The starting design is a 124-residue nanobody (VHH) that sits against its target, a DUF2283 domain-containing protein, using its CDR loops and part of its framework. The structures are models rather than measurements, and every effect on binding is a prediction drawn from them.

Target sequence: MIKYWKDVDILDIKLKEGKYEYSEEIAEGVILDVDERGEIISIEILDISKRLDDFVVEMITRQYLIEGGKEKAGVQI

Starting design: QVQLQESGGGLEQAGDSLRLSCAASGLTDDTYGDGWFRQAPGKEREFVAYIIWYTGTTYYTNSVKGRFTISRDNAKNTVYLQMNSLKPEDTAVYYCARSNGSLSSFISGDGDYWGQGTQVTVSS

Predicted complex (target, then binder):
């Protein structure tokens, strides 16, 4: 499941369900969320609009936008 | 038990600055980060800023970037929100919160501990 938090410019990629335990920044602005079993459950990418081509950002915005705390559309890739 | 107490709210004019403080009491060794939300009358509570304890990394909602700065004093167990260039639309009750959850969990409002809130009013 992919969500884009427009108000903070964060892309959240949920890989699987799990009980969150900690986060690890593996590169500048790339965060892995890890569960209590040591499995990666999500990836959070900061400043996504500064990392991707404008066309890609527009596509992500149209499909995964979370604006003002409300999900606009939920489409898994 | 963790208790959070906000302070520093008040009435300001547009263009002024204000610093909010959030003092914590109790054991907090298992907390991942601290942050701020705000809620204007008749609106949903919204994310403002977040700071990760270990790395010092900060995150902001777009409407406050460049104007607000979150910081933390580890020795005082206190987090601050420096609010510069205030606008009438910044008028809200500001809540501090602590989280053991992910960044996305915090942004969605799933903080583990919350303060009672402090009123910030900005007149034009």
């Amino acid at each position: 499941m992919i969500k884009y938090w427009k108000d903070v410019d964060i892309l959240d990629i949920k890989l699987k369900e799990g009980k969150y335990e900690y986060s690890e920044e593996i590169a500048e602005g790339v965060i892995l969320d890890v569960d209590e079993r040591g499995e990666i459950i999500s990836i959070e990418i900061l400043d996504i609009s500064k990392r991707l081509d404008d066309f890609v950002v527009e596509m992500i915005t149209r499909q995964y936008l979370i604006e003002g705390g409300k999900e606009k559309a939920g489409v898994q890739i | 038990q963790v208790q959070l107490q906000e302070s520093g709210g008040g009435l300001e004019q547009a263009g002024d600055s204000l610093r909010l403080s959030c003092a914590a009491s109790g054991l907090t060794d298992d907390t991942y980060g601290d942050g701020w939300f705000r809620q204007a009358p008749g609106k949903e509570r919204e994310f403002v800023a977040y700071i990760i304890w270990y790395t010092g990394t900060t995150y902001y909602t777009n409407s406050v970037k460049g104007r607000f700065t979150i910081s933390r004093d580890n020795a005082k167990n206190t987090v601050y929100l420096q609010m510069n260039s205030l606008k009438p639309e910044d008028t809200a009750v500001y809540y501090c919160a602590r989280s053991n959850g992910s960044l996305s969990s915090f942004i969605s409002g799933d903080g583990d501990y919350w303060g009672q809130g402090t009123q910030v009013t900005v007149s034009s």

Numbering runs sequentially along each chain and follows no antibody scheme. CDR3 lies across the target's strands, with Leu103 on target Ile10, Ile107 and Ser108 on Trp5, and Ser104 hydrogen-bonded to Asp12 and Glu44. At the edge, Ser102 meets target Tyr20, while Tyr32 of CDR1 touches Ser23 and Tyr59 of CDR2 touches Leu46. In the framework, Thr61 and Asn62 hydrogen-bond to the backbone of the target's Lys6–Asp7 loop, Phe47 rests on Val8, and the binder's own Glu44 forms a salt bridge with Lys70.

Each variant is built on the best design so far, the incumbent, and compared with it. Substitutions always refer to the binder.

The first variant, Ser102→Tyr + Ile107→Val, changes CDR3 residues that lie against target Tyr20 and Trp5, respectively. Predicted binding is reduced, and the starting design stays. The model cannot place this variant with confidence. Tyrosine may crowd the interface, or valine may cover less of the tryptophan, but the two effects cannot be separated.

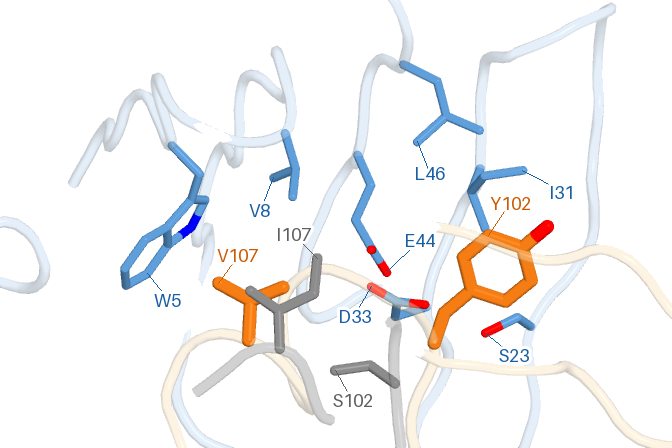
Ser102→Tyr + Ile107→Val near target Trp5, Val8, Asp33 and Glu44, with old side chains in gray, new ones in orange and target residues in blue. The close-ups each come from a single predicted structure, whose polar contacts are dashed; a bond that most other predictions lack is treated as absent in the text.

Tyr32→Asp + Asn100→Lys replaces the CDR1 ring on target Ser23 and a CDR3 residue that only grazes Tyr20. Predicted binding is essentially unchanged. Asp32 makes no lasting contact, and Lys100 remains at the fringe of Tyr20. Elsewhere, binder Tyr59 gains target Ile31 and binder Lys65 forms a salt bridge with target Asp47, which may offset the lost contact.

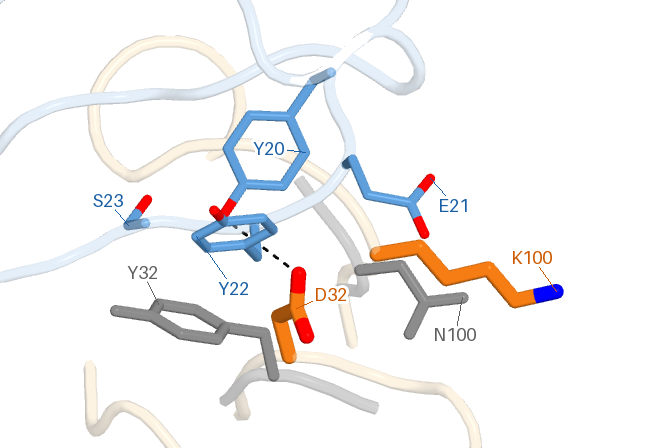
Tyr32→Asp + Asn100→Lys beside target Tyr20, Glu21, Tyr22 and Ser23.

Tyr32→Asn exchanges the same ring on target Ser23 for a small amide. The variant is about level with the incumbent in predicted binding. Asn32 lies against target Tyr20 and hydrogen-bonds to it, and the new contacts of binder Tyr59 and Lys65 recur. One peripheral contact seems to have been traded for others of similar worth.

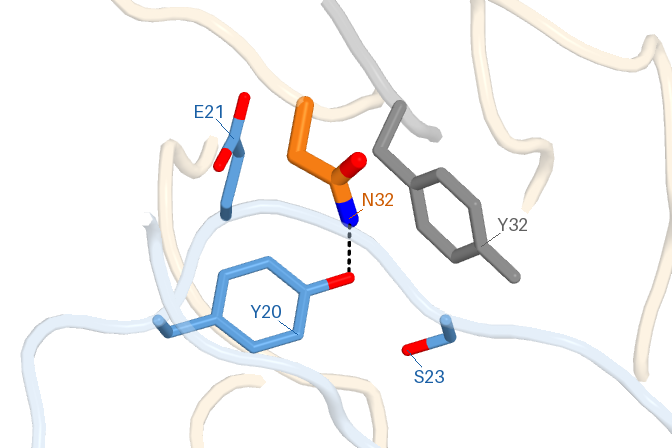
Tyr32→Asn with target Tyr20, Glu21 and Ser23.

Thr57→Tyr + Ser102→Tyr places rings at a CDR2 position with no regular target contact and at the serine against target Tyr20. This is a poorer predicted binder, with no reliable docking arrangement. Both variants carrying Tyr102 fare this way, which suggests limited room there, although neither tests it alone.

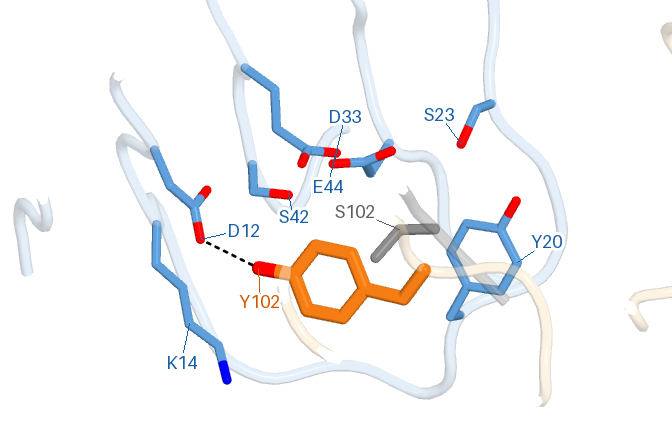
Ser102→Tyr among target Asp12, Tyr20, Asp33 and Glu44.

Asn100→Met puts a flexible, nonpolar side chain where asparagine brushes target Tyr20. No real change in predicted binding follows. Methionine reaches the ring no better, so its hydrophobic surface probably goes unused. Binder Ser104 loses its hydrogen bond to target Glu44 without an evident net cost.

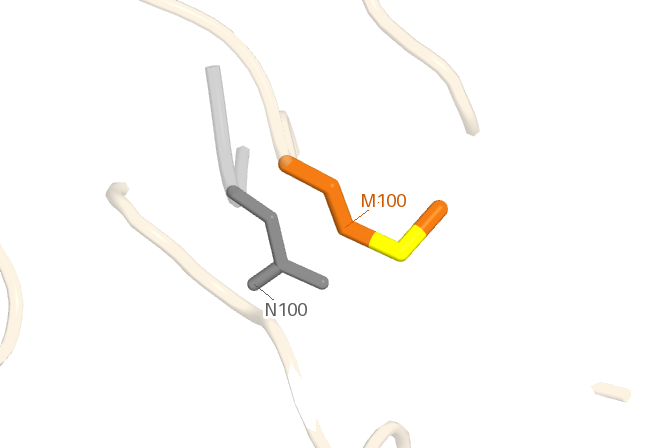
Asn100→Met, with no target residue near enough to be drawn.

Tyr32→Asp, now alone, removes the ring that rests on target Ser23. Predicted binding holds steady. Aspartate has no persistent partner, while binder Tyr59 and Lys65 again pick up target Ile31 and Asp47. The ring at position 32 therefore appears dispensable.

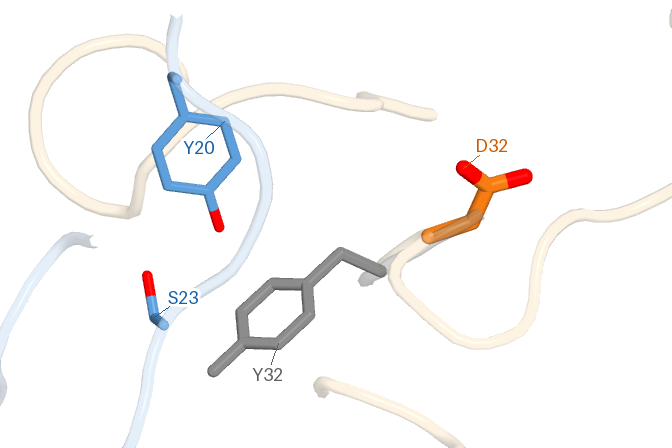
Tyr32→Asp near target Tyr20 and Ser23.

Asn100→Glu introduces a negative charge at the position skimming target Tyr20. The result is neither a better nor a poorer predicted binder. Glu100 makes the same marginal contact. In this setting the side chain seems too far from the target for its chemistry to matter much.

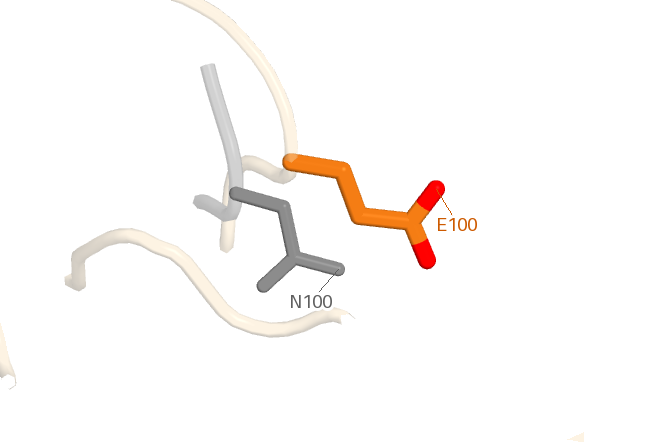
Asn100→Glu, with no target residue within drawing range.

Ile52→Met + Ser108→Glu alters a CDR2 residue with no stable contact and a CDR3 serine lying on target Trp5. Predicted binding stays about the same, so the starting design remains the incumbent. Met52 reaches target Ser23 and Ile31, and Glu108 keeps Trp5 while forming a salt bridge with Lys3. Binder Thr57 hydrogen-bonds to target Glu25, the Tyr59 and Lys65 contacts return, and Tyr32 leaves Ser23. The richer interface brings no gain, possibly because immobilizing long side chains and stripping water from charges costs as much as the contacts repay.

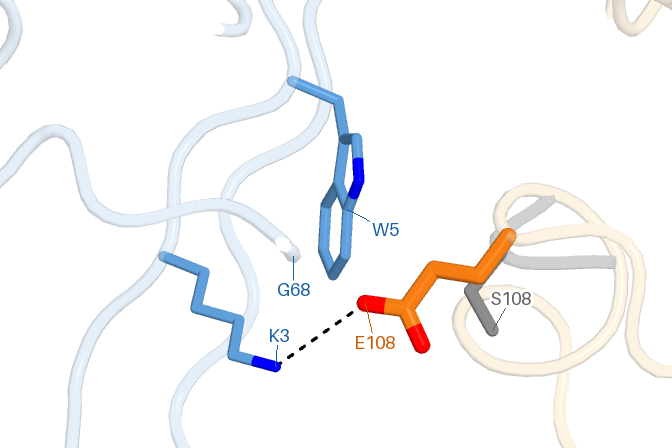
Ser108→Glu with target Lys3, Trp5 and Gly68.

Ser102→Gly deletes the side chain that meets target Tyr20. Predicted binding is reduced, and the bound position becomes uncertain. Crowding cannot explain this loss. The serine probably contributes something itself, either by filling a small polar space or by restraining the loop.

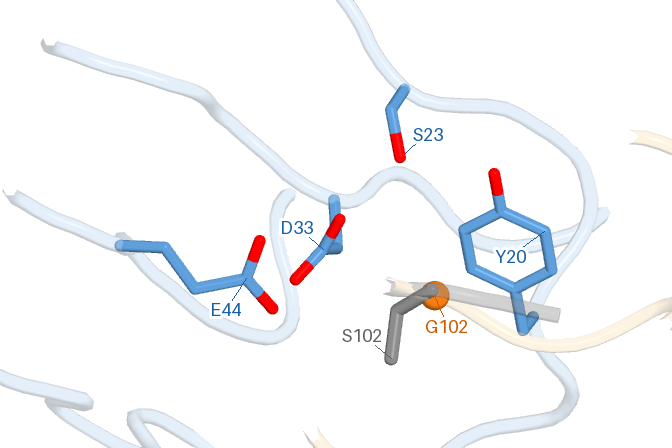
Ser102→Gly facing target Tyr20, Ser23, Asp33 and Glu44.

Tyr59→Trp + Ser102→Asp enlarges the CDR2 ring on target Leu46 and adds a charge beside Tyr20. The pair gives a poorer predicted binder that the model cannot dock convincingly. Aspartate would sit near target Asp33 and Glu44, so repulsion is plausible, but the bulkier tryptophan could also be responsible.

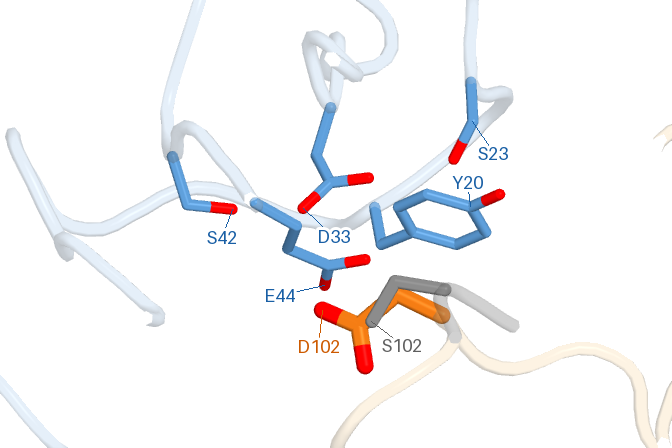
Ser102→Asp near target Tyr20, Asp33, Ser42 and Glu44.

Gly101→Phe adds an aromatic ring where CDR3 makes only glancing contact with target Tyr20. Predicted binding is reduced, and no dependable complex emerges. Although phenylalanine can stack on tyrosine, it may be too large to fit here without displacing the loop.

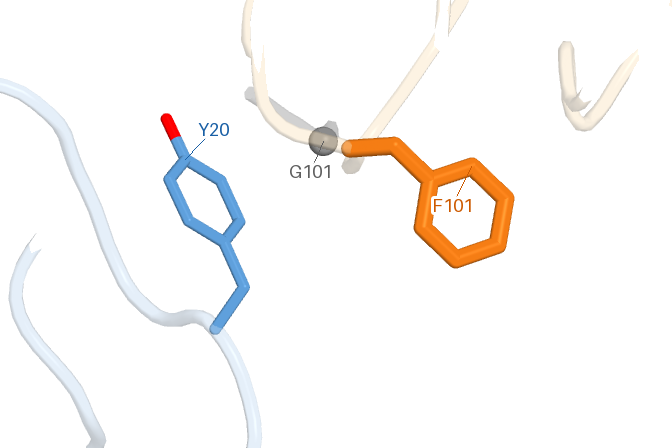
Gly101→Phe next to target Tyr20.

Asn100→Lys + Gly101→Val changes both of the residues that graze target Tyr20. Predicted binding is improved, and this variant becomes the incumbent. Lys100 now lies against target Tyr20 and Glu21 and forms a salt bridge with the glutamate, while Val101 stays marginal. Binder Ser104 gains target Trp5 but loses its hydrogen bond to Asp12, Lys65 pairs with Asp47, and Tyr32 leaves Ser23. Lys100 made no such bridge when combined with Asp32, so the compact, branched valine may shape the loop to aim the lysine. Valine is not tested alone, and the credit belongs to the pair.

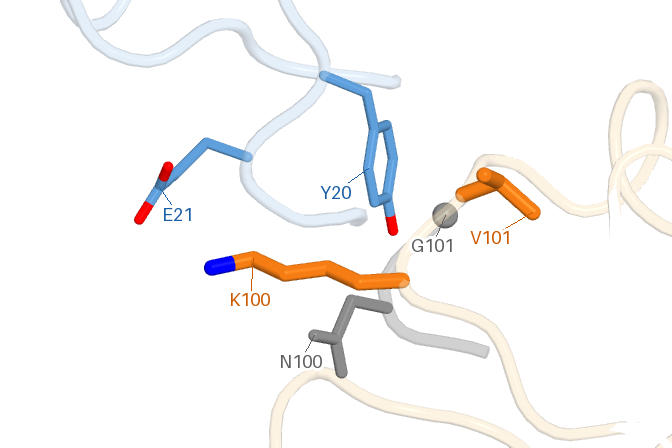
Asn100→Lys + Gly101→Val with target Tyr20 and Glu21.

Ser104→Tyr replaces a serine that nestles against target Trp5 and Asp12 and hydrogen-bonds to Glu44 through both side chain and backbone. The variant is a poorer predicted binder than the incumbent, and its placement is unresolved. Tyrosine retains a hydroxyl but carries it much farther out, on a ring that probably does not fit this site.

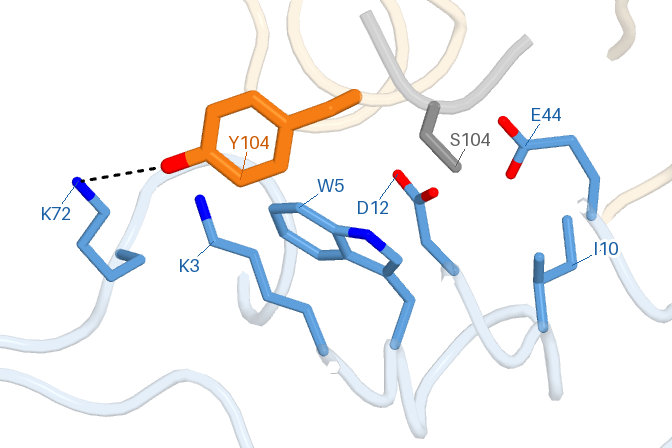
Ser104→Tyr among target Trp5, Ile10, Asp12 and Glu44.

Ser102→Arg + Ser104→Lys puts positive charges at both serines, the former now touching target Tyr20 and Asp33 and the latter Trp5, Asp12 and Glu44. Predicted binding is sharply reduced, with no credible bound arrangement. The charges complement this acidic patch, but the side chains are likely too long for a loop lying so close to the strands. Their individual shares of the loss are unknown.

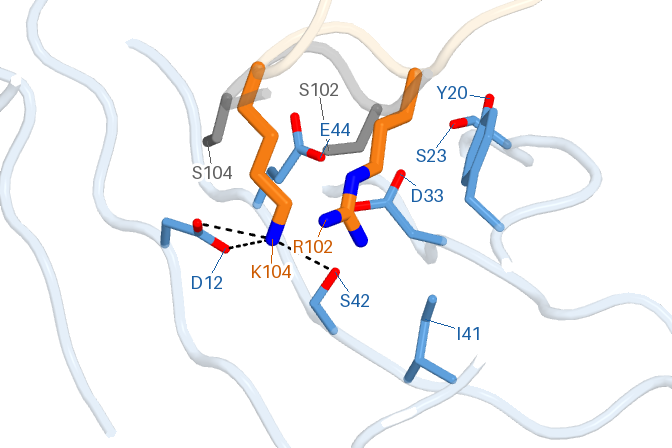
Ser102→Arg + Ser104→Lys near target Asp12, Tyr20, Asp33 and Glu44.

Ser108→Gly removes a side chain resting on target Trp5. This yields a better predicted binder, which takes over as the incumbent. Gly108 hardly reaches the tryptophan, so contacts do not explain the gain. Since glutamate was also tolerated here in a paired variant, relief of crowding seems less likely than a benefit from glycine's backbone freedom.

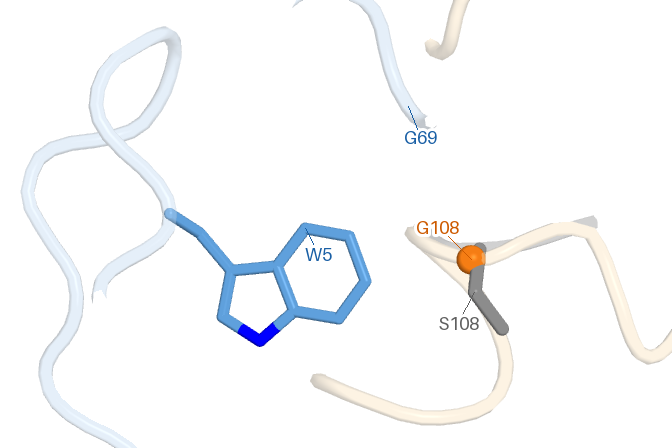
Ser108→Gly beside target Trp5 and Gly69.

Ser104→His + Ile107→Leu changes the serine bonded to target Glu44 and the isoleucine that now covers Trp5 and Val8. Predicted binding is greatly reduced, and the model finds no trustworthy fit. Histidine is another large replacement at position 104, consistent with a tight site, though leucine's different branching may add to the loss.

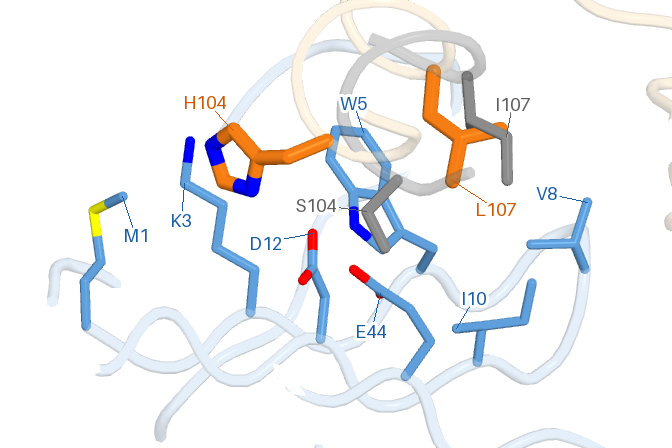
Ser104→His + Ile107→Leu with target Trp5, Val8, Asp12 and Glu44.

Ser99→Gly trims a residue near the start of CDR3 that has no sustained contact with the target. Predicted binding is improved, and the substitution is carried forward. Gly99 makes no lasting contact either, and the salt bridge from binder Lys65 to target Asp47 disappears. The contacts offer no explanation, but a more permissive backbone may help the loop settle.

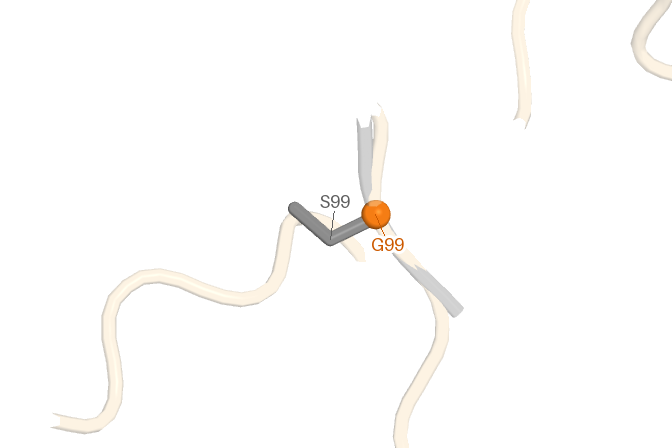
Ser99→Gly, with no target residue close enough to appear.

Thr31→Val + Ser102→Thr alters a CDR1 residue lacking steady contact and the serine against target Tyr20 and Asp33. Predicted binding is effectively unchanged, and the incumbent is retained. Val31 stays out of the interface, and Thr102 keeps both of the serine's partners. Threonine probably fits because it preserves a short side chain with a hydroxyl, which none of the other replacements at this position offers.

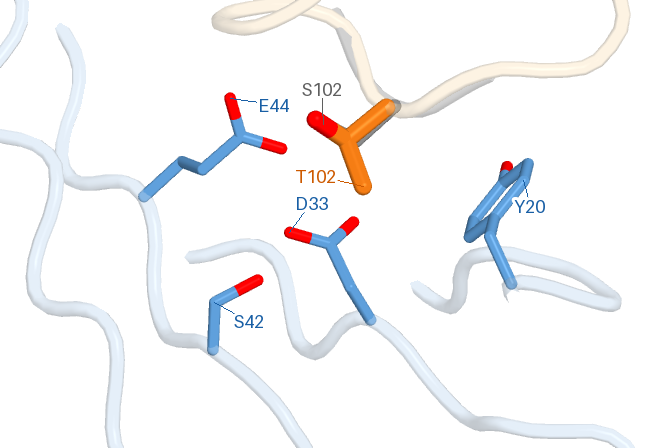
Ser102→Thr with target Tyr20, Asp33, Ser42 and Glu44.

The best design overall carries Ser99→Gly + Asn100→Lys + Gly101→Val + Ser108→Gly, all in CDR3. It is a far better predicted binder than the starting design, although confidence in its modeled interface is only moderate.

Final design: QVQLQESGGGLEQAGDSLRLSCAASGLTDDTYGDGWFRQAPGKEREFVAYIIWYTGTTYYTNSVKGRFTISRDNAKNTVYLQMNSLKPEDTAVYYCARGKVSLSSFIGGDGDYWGQGTQVTVSS

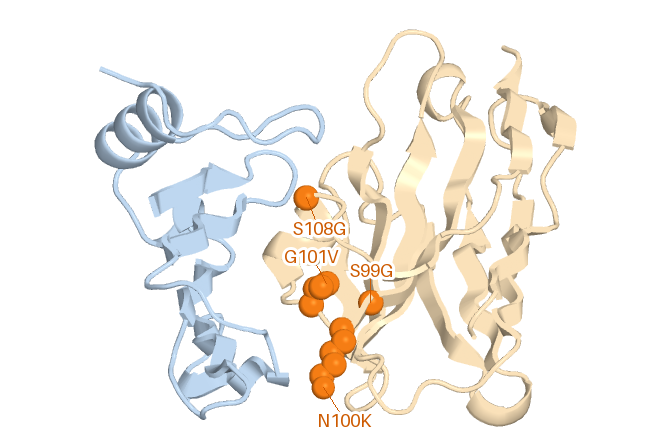
The final complex, with the target in pale blue, the binder in pale orange and side chains that differ from the start as orange spheres.

Against this target, the predictions favor a CDR3 that fits closely onto the strands. Binder position 104 suits serine, which bonds to target Glu44 beside Trp5 and Asp12, and position 102 suits serine or threonine against Tyr20 and Asp33. Binder Leu103 and Ile107 supply aliphatic cover for target Ile10, Trp5 and Val8, though neither is varied alone. Positive charge is favored at the edge, where binder Lys100, accompanied by Val101, reaches target Glu21. Glycine is preferred at positions 99 and 108, apparently for loop shape.

The framework provides a second contact area, with binder Phe47 on target Val8, Thr61 and Asn62 bonded to the backbone of Asp7, and binder Glu44 against Lys70. These positions are untested, as is binder Glu46, which sits near the like charge of target Asp7.

The predictions argue against phenylalanine at binder position 101, glycine at 102, and bulky or charged side chains at 102 and 104, even when the charge complements the target. Extra peripheral contacts from CDR1 and CDR2 bring no predicted gain in these variants, so the fit of CDR3 appears to matter more than how much of the target the binder touches.